Designing an antibody against a MIP18 family-like domain

The binder covers a patch of loops and flanking helices on a MIP18 family-like domain-containing protein from Alphaproteobacteria, a surface that mixes acidic side chains, hydrophobic ones and exposed backbone. All structures and binding changes here are computed predictions, not experimental observations.

The target: MTEQAPPLEGTPLIAPSSTEHPLYDSVVEACRSVYDPEIPVNIYDLGLVYTIRIDDEGAVDVTMTLTAPGCPVAGEMPGWVAAAIEPLPGVKQVDVDLTWEPQWGMEMMSDEARLELGFM

The starting antibody Fv: VH: EVQLVQSGPEVKKPGASIKVSCRASGYTYSSLNPTWVRQAPGQGLEWMGWIIGLLDKANSAQKFQGRVTMTTDTSTSTAYMEVRSLRSDDTAVYYCARNDPDVPLPFSLAYWGQGTLVTVSS VL: DIVMTQSPLSLPVTLGQPASISCRSSRGLLESNGNTFLNWFQQRPGQSPRRLIHNVSNRASGVPDRFSGSGSRTDFTLKISRVEAEDVGVYYCMQTLEQPLTFGQGTKVEIK

Modelled complex:
Amino acid sequence: MTEQAPPLEGTPLIAPSSTEHPLYDSVVEACRSVYDPEIPVNIYDLGLVYTIRIDDEGAVDVTMTLTAPGCPVAGEMPGWVAAAIEPLPGVKQVDVDLTWEPQWGMEMMSDEARLELGFM
Amino acid sequence: EVQLVQSGPEVKKPGASIKVSCRASGYTYSSLNPTWVRQAPGQGLEWMGWIIGLLDKANSAQKFQGRVTMTTDTSTSTAYMEVRSLRSDDTAVYYCARNDPDVPLPFSLAYWGQGTLVTVSS
Amino acid sequence: DIVMTQSPLSLPVTLGQPASISCRSSRGLLESNGNTFLNWFQQRPGQSPRRLIHNVSNRASGVPDRFSGSGSRTDFTLKISRVEAEDVGVYYCMQTLEQPLTFGQGTKVEIK
Repeated sequence: MTEQAPPLEGTPLIAPSSTEHPLYDSVVEACRSVYDPEIPVNIYDLGLVYTIRIDDEGAVDVTMTLTAPGCPVAGEMPGWVAAAIEPLPGVKQVDVDLTWEPQWGMEMMSDEARLELGFM
Repeated sequence: EVQLVQSGPEVKKPGASIKVSCRASGYTYSSLNPTWVRQAPGQGLEWMGWIIGLLDKANSAQKFQGRVTMTTDTSTSTAYMEVRSLRSDDTAVYYCARNDPDVPLPFSLAYWGQGTLVTVSS
Repeated sequence: DIVMTQSPLSLPVTLGQPASISCRSSRGLLESNGNTFLNWFQQRPGQSPRRLIHNVSNRASGVPDRFSGSGSRTDFTLKISRVEAEDVGVYYCMQTLEQPLTFGQGTKVEIK
């Protein structure tokens, strides 16, 4: 029986994140304010945020996915994420990109999300 | 326009089962995550549970566990809720409800079916 | 379970006058990221519930601005600034912080 650790942000799924940047924790908390309309978990704990990159100028680049590709209504979520990050002090610009590689699965949820949904 | 259409009213005897259907239309997206709520005559609203159709995982209030089964059929955009071993105090209007996809918060319950009256009497 | 308590349970009002409905939760509904998981619903006689407000104060599309919500943590209020005849019905608060989701008992608004 082998249980893989949940993916950590910036792990080999996609490029590393700017975890040492002073704004990093604030950006993560902004992502936690955004919920999936159908699954009652914030998008960060759901595992939809793949990378957070922040440069020295305060430009923020988020790479994320959705639980199902091709849903036009769910496509509003990148805008919700950008709107949550933009007002943070020190943030100059926010870009949020969608990716479908790797495809999201339940294994990407945090342990807290899995417990709340009753998978543990 | 988003609509939830439920099956019609039913009269059942104690000990029987009831399966209420809830058909969604007007969605551009096939995920079915309805919440089920009931309302006994003259009483308030009572949450029964919900199903995450994507994950095939149902969560129900403890008082219904063991008696209630919630399922979905994405090919027909229909959700089902079954109550077994009916008692007279299960007489109620049963509602399905769904979240507003434009609200980034859980359980917004923006869309409600018309309700299904289930009467349990001998 | 989070208990939601509404007051009053019956609210006779005069047309054109304000109405105020209180809802209290047994635990705080504020999440650390600033969201507060409190919704309001209206149920007109013979109809399904209709969402009025989510997140304490955000009106749903098509809800008149005479409806407003306020409050924090455990104490919440729904106000109708000028009651109209179509506002007759039962109003429910609901918490969505944790399952089981729970409603208040309802407040019946009627014209006296």

Numbering is sequential along each chain. Binder residues carry VH or VL, and all others belong to the target.

At the start, the target loop from Tyr35 to Pro40 meets both chains. VH Arg98 forms a salt bridge with Glu38, VH Asn99 and VH Pro104 hydrogen-bond to the loop's backbone, and CDR-L1 lies against Tyr35. Each step begins from the parent sequence, meaning the best design so far.

What does VH Y29S, in CDR-H1, do to target engagement? Probably little, by prediction. The tyrosine rests against Cys71, while serine finds no lasting partner, so that contact seems dispensable here. The parent sequence stays.

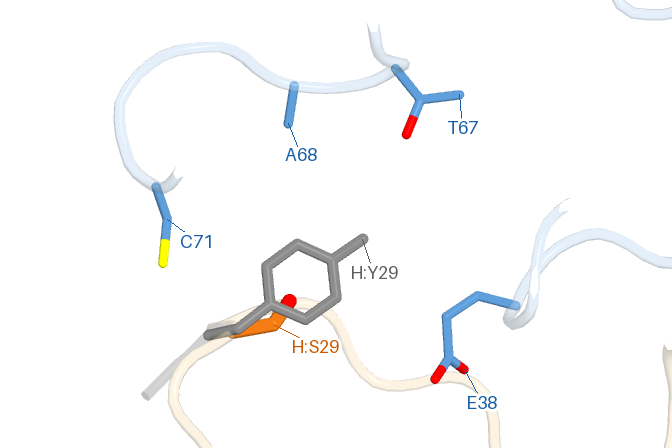
VH Y29S near target Glu38, Thr67 and Cys71, with the old side chain gray, the new one orange and target residues blue. Each close-up shows one of several predicted models, with close polar atoms joined by dashes; the description keeps to bonds found in a majority of the models.

Is binding worse or better with a larger ring there, VH Y29W? Neither, in the model. Tryptophan gives up Cys71 and only grazes Glu38. The extra bulk appears to buy nothing, and tyrosine remains.

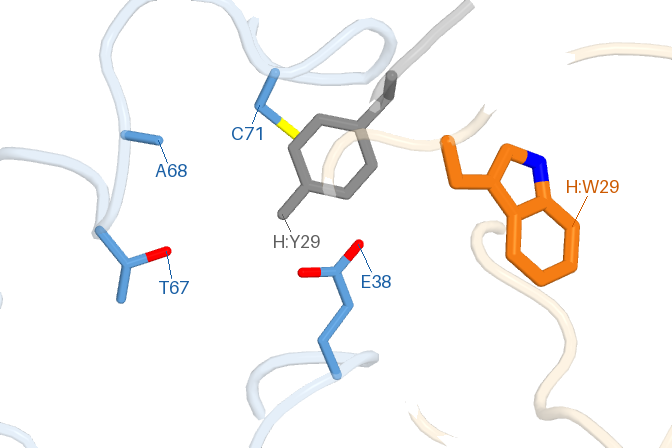
VH Y29W near target Glu38, Thr67 and Cys71.

Does VL F37D, in CDR-L1, reduce affinity? Yes, it is predicted to. Phenylalanine lies against Tyr35, and a small, charged aspartate is plausibly a poor partner for that ring. The variant cannot be placed reliably, however, so its contacts are unknown.

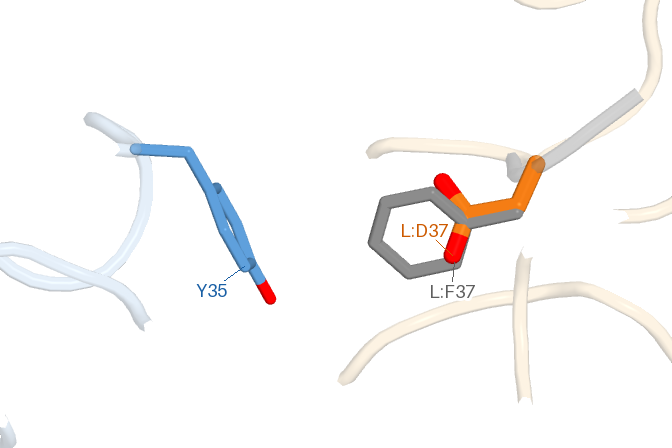
VL F37D laid onto the parent's pose, beside target Tyr35.

How is binding affected by VH D102Y, in CDR-H3? Positively, the model says. Aspartate only brushes Val73 and Trp80, whereas tyrosine settles against Val73 and Glu76 and hydrogen-bonds to the Pro72 backbone. The ring probably covers more surface while removing a negative charge near Glu76. This change joins the parent sequence.

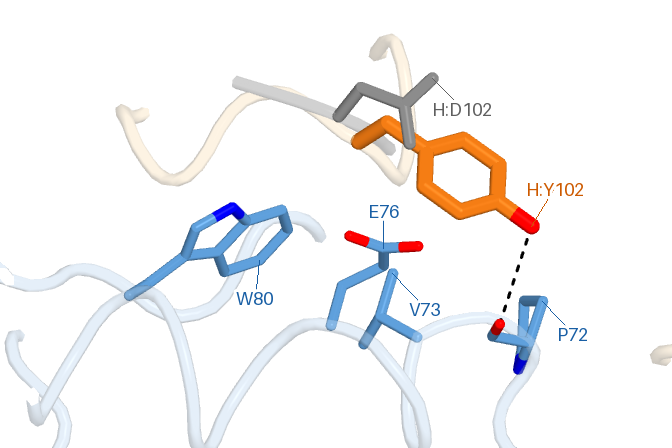
VH D102Y with target Pro72, Val73, Glu76 and Trp80.

Does binding rise after VH P106Y, in the same loop? No, predicted binding falls. Tyrosine touches Tyr35 and Pro40 as proline does, and VH Leu55 gains Ile39, but the backbone hydrogen bond between VH Pro104 and Tyr35 disappears. Proline's rigid ring may hold the loop in the shape that bond needs.

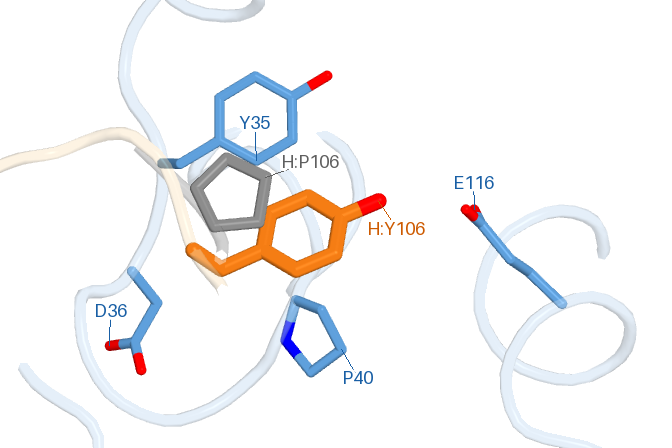
VH P106Y with target Tyr35, Asp36, Pro40 and Glu116.

Should the CDR-H1 variant VH N33S bind worse than the parent sequence? No, it is expected to bind better, and we keep it. Asparagine's hydrogen bond to Glu38 becomes a simple packing contact, while VH Leu54 gains Thr67 and VH Leu55 gains Trp104. Perhaps the smaller side chain lets neighbouring CDR-H2 sit closer.

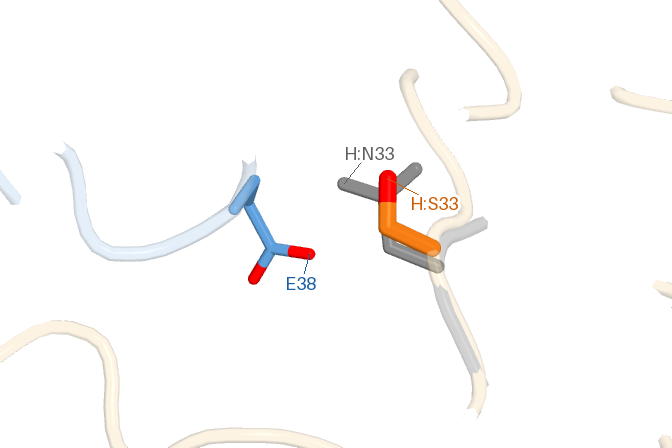
VH N33S beside target Glu38.

What do VL E31Q and VL N33Q together do to engagement? They probably strengthen it, by prediction, and both are carried forward. Both positions lose hydrogen bonds to Tyr35, and VL Gln31 merely skims Arg32 and Tyr35. VL Gln33 trades a bond to the Arg32 backbone for one to Glu29, and lies along Arg32 and Ser33. Elsewhere, VH Ile52 leaves Leu117 and takes over Pro40 from VH Trp50, and VH Tyr29 leaves Glu38. Longer reach and less negative charge may suit this acidic target, but this step cannot divide the credit.

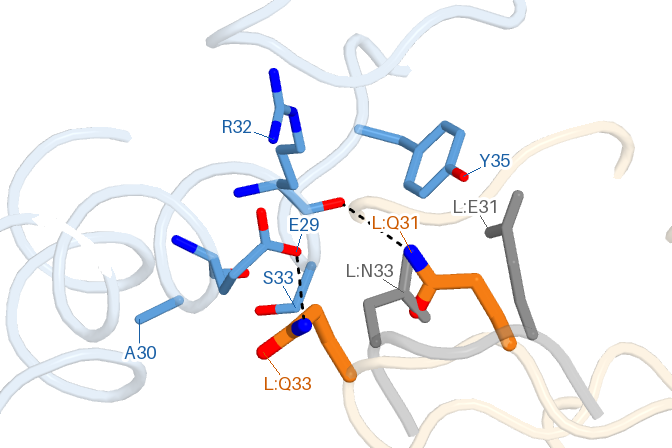
VL E31Q and VL N33Q with target Glu29, Arg32, Ser33 and Tyr35.

Is binding worse or better with VH Y29S plus VL N35Q? Far worse, in the model. VH Tyr29 now leans on Pro72, a contact serine loses, while VL Gln35 keeps asparagine's bond to the Ser33 backbone. VH Leu54 also leaves Thr67, and VL Gln33 loses its bond to Glu29. The serine is harmless in the starting design, so either the tyrosine now matters, or the longer glutamine is costly, or both.

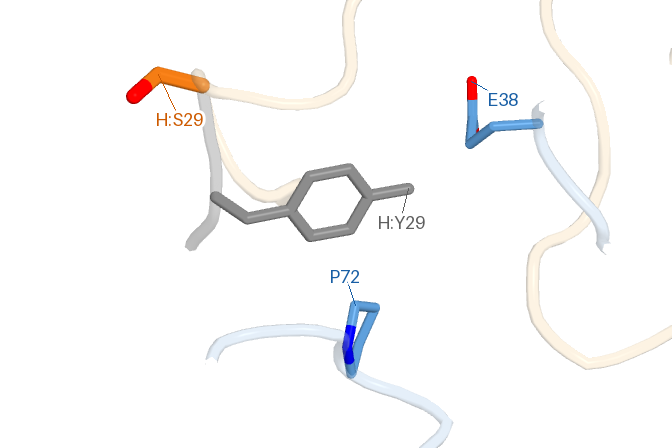
VH Y29S with target Glu38 and Pro72.

Does VH P106V reduce affinity? Yes, predicted affinity drops sharply. Valine holds Pro40 but loses Tyr35, and new hydrogen bonds from VH Ser33 to Glu38 do not compensate. As with tyrosine here, the backbone bond from VH Pro104 to Tyr35 goes, which again suggests that proline shapes the loop.

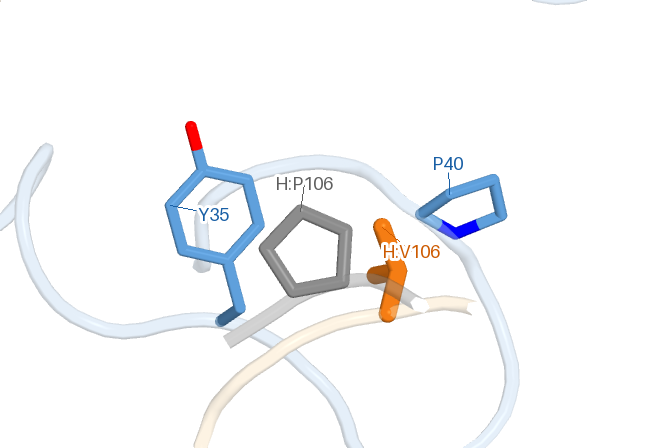
VH P106V with target Tyr35 and Pro40.

How does binding respond to VH S108D, in CDR-H3? Negatively, as computed. Neither residue keeps up any contact with the target, yet VH Asn99 loses its bond to the Pro37 backbone, even as VH Ser33 gains one to Glu38. The effect looks indirect, perhaps through loop shape or added negative charge.

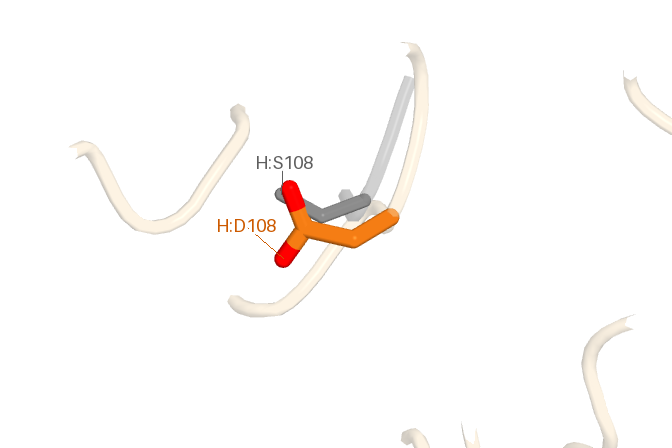
VH S108D, with no target residue close enough to be drawn.

Does binding rise after VH L54V and VH L55P, in CDR-H2? No, it is predicted to fall steeply. VH Leu54 meets Thr67, and VH Leu55 spans Ile39, Met106 and Phe119. Afterwards valine only grazes Met106, which is also proline's sole partner. The shorter pair probably leaves this hydrophobic patch underfilled, and proline may distort the loop too.

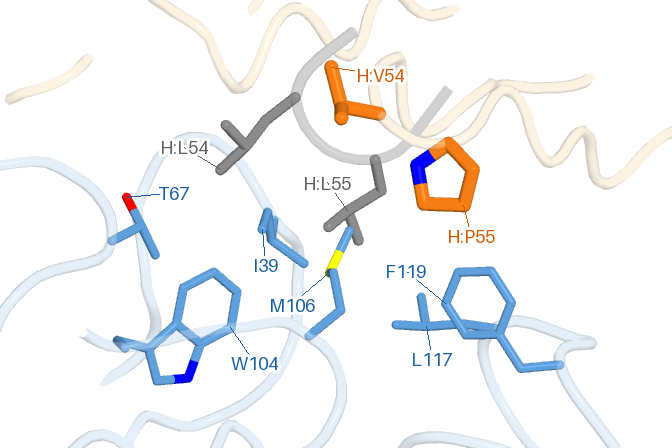
VH L54V and VH L55P with target Ile39, Thr67, Met106 and Phe119.

Should a variant with VH L105G and VL N35Q bind worse than the parent sequence? Yes, worse is the prediction. Leucine lightly touches Ser33 and Tyr35, glycine only Tyr35, and glutamine preserves the bond to the Ser33 backbone. But VH Pro104 loses its backbone bond to Tyr35. Glycine may loosen CDR-H3, though neither change is tested alone.

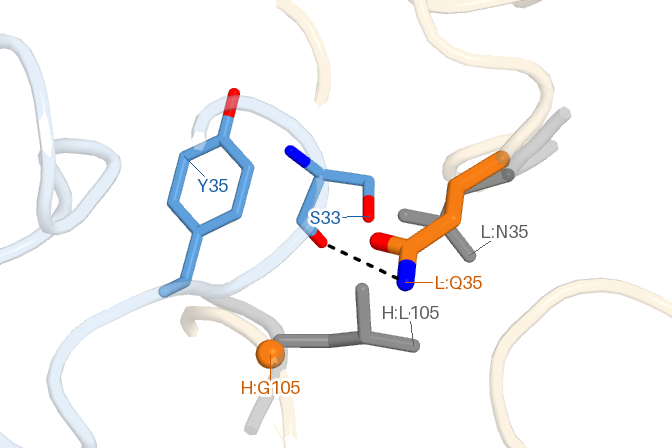
VH L105G and VL N35Q with target Ser33 and Tyr35.

What happens to engagement when VH Y29S accompanies VH L105G? It is predicted to be much weaker. Serine loses Pro72, glycine retains just a faint touch on Tyr35, and VH Lys57 lets go of Gly118, although CDR-H2 gains contacts with Trp104 and Leu117. Trimming two loops at once may shift how the binder sits.

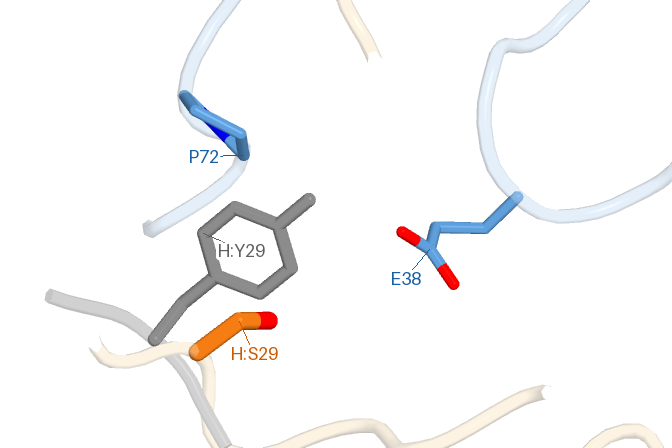
VH Y29S near target Glu38 and Pro72.

Is binding worse or better with VH S33H and VL N35D? Much worse, by computation. Histidine lies against Glu38 as serine does, but aspartate loses the bond to the target's Ser33 backbone. VH Leu55 leaves Ile39, while VH Pro101 gains Pro37 and Pro72. Aspartate lacks asparagine's hydrogen-bond donor, and histidine may crowd its site, so either could be responsible.

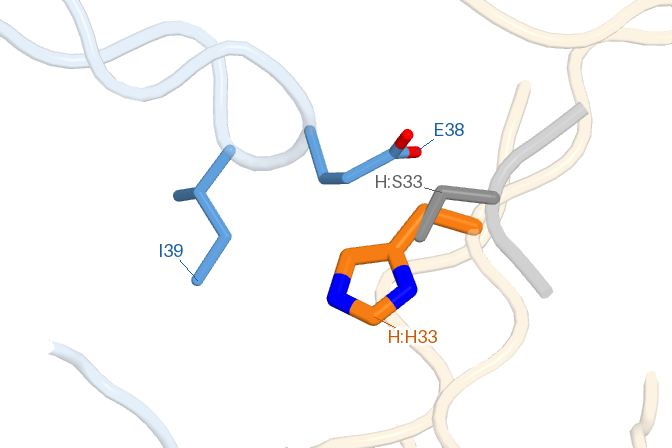
VH S33H with target Glu38 and Ile39.

Do VL Q31E and VL N35Q reduce affinity? Yes, modelled affinity falls. Glutamate still skims Tyr35 but no longer Arg32, and VL Gln35 keeps the bond to the Ser33 backbone. Such small contact differences do not explain the loss.

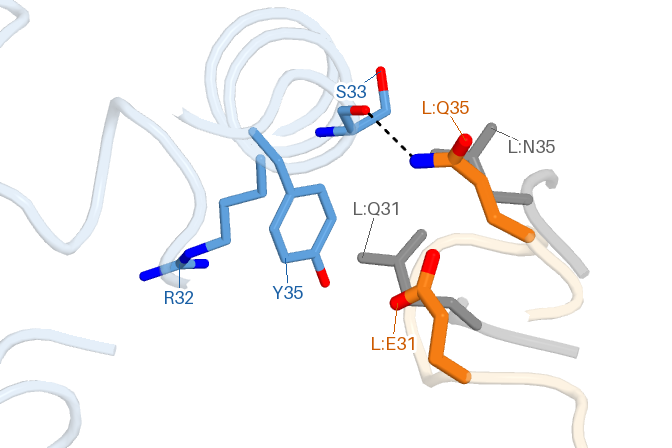
VL Q31E and VL N35Q with target Arg32, Ser33 and Tyr35.

How is binding affected by VL Q31E alone? Very negatively, in the model. Glutamate turns a light touch on Tyr35 into a hydrogen bond, but VL Asn35 loses its bond to the Ser33 backbone. This isolates the value of neutral VL Gln31, perhaps because the acidic target repels a carboxylate. VL Gln35 retains that backbone bond in the previous step, which may explain the milder loss there.

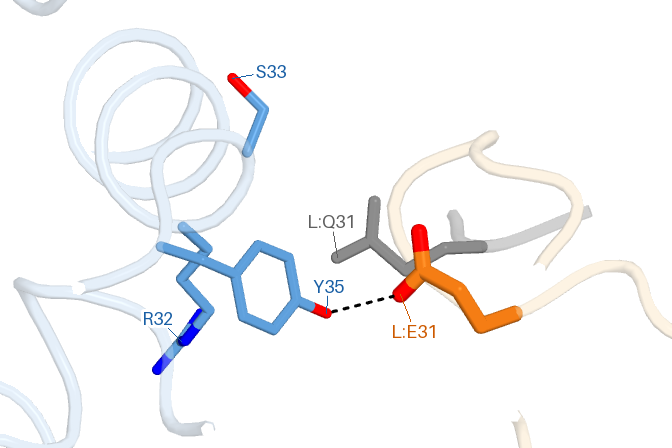
VL Q31E with target Arg32, Ser33 and Tyr35.

The best design carries VH N33S, VH D102Y, VL E31Q and VL N33Q. It is predicted to bind far better than the start, with moderate confidence in the modelled interface.

Its sequence: VH: EVQLVQSGPEVKKPGASIKVSCRASGYTYSSLSPTWVRQAPGQGLEWMGWIIGLLDKANSAQKFQGRVTMTTDTSTSTAYMEVRSLRSDDTAVYYCARNDPYVPLPFSLAYWGQGTLVTVSS VL: DIVMTQSPLSLPVTLGQPASISCRSSRGLLQSQGNTFLNWFQQRPGQSPRRLIHNVSNRASGVPDRFSGSGSRTDFTLKISRVEAEDVGVYYCMQTLEQPLTFGQGTKVEIK

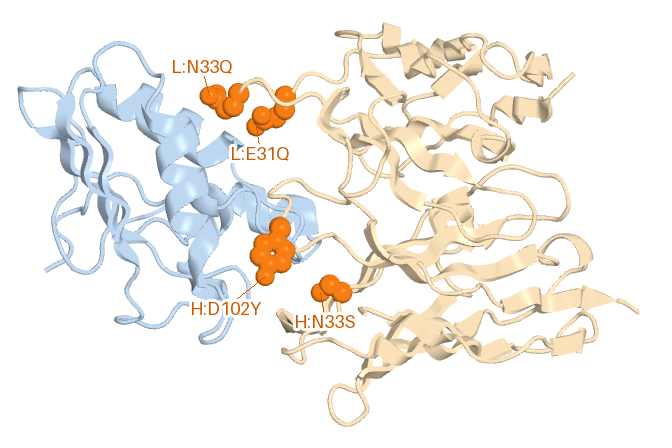
The final complex, with the target pale blue, the binder pale orange and side chains that differ from the start as orange spheres.

So what does this target want? The predictions favor a firm hold on its loop from Tyr35 to Pro40: positive VH Arg98 at Glu38, hydrogen bonds to the backbone from VH Asn99 and VH Pro104, rigid VH Pro106, and the aromatic rings of VH Phe107 and VL Phe37. Around that core, they favor VH Tyr102 against Val73 and Glu76, small VH Ser33 beside Glu38, and the hydrophobic reach of VH Leu54 and VH Leu55. In CDR-L1 they favor neutral amides: VL Gln31, VL Gln33 and VL Asn35.

They disfavor acidic side chains at VL 31, VL 37, VH 102 and VH 108, replacing VH Pro106, and shortening the two CDR-H2 leucines together. Every pair containing VH L105G or VL N35Q also fares worse. An added hydrogen bond is no guarantee, since several variants gain one, lose another to the target's backbone, and are predicted to bind more weakly.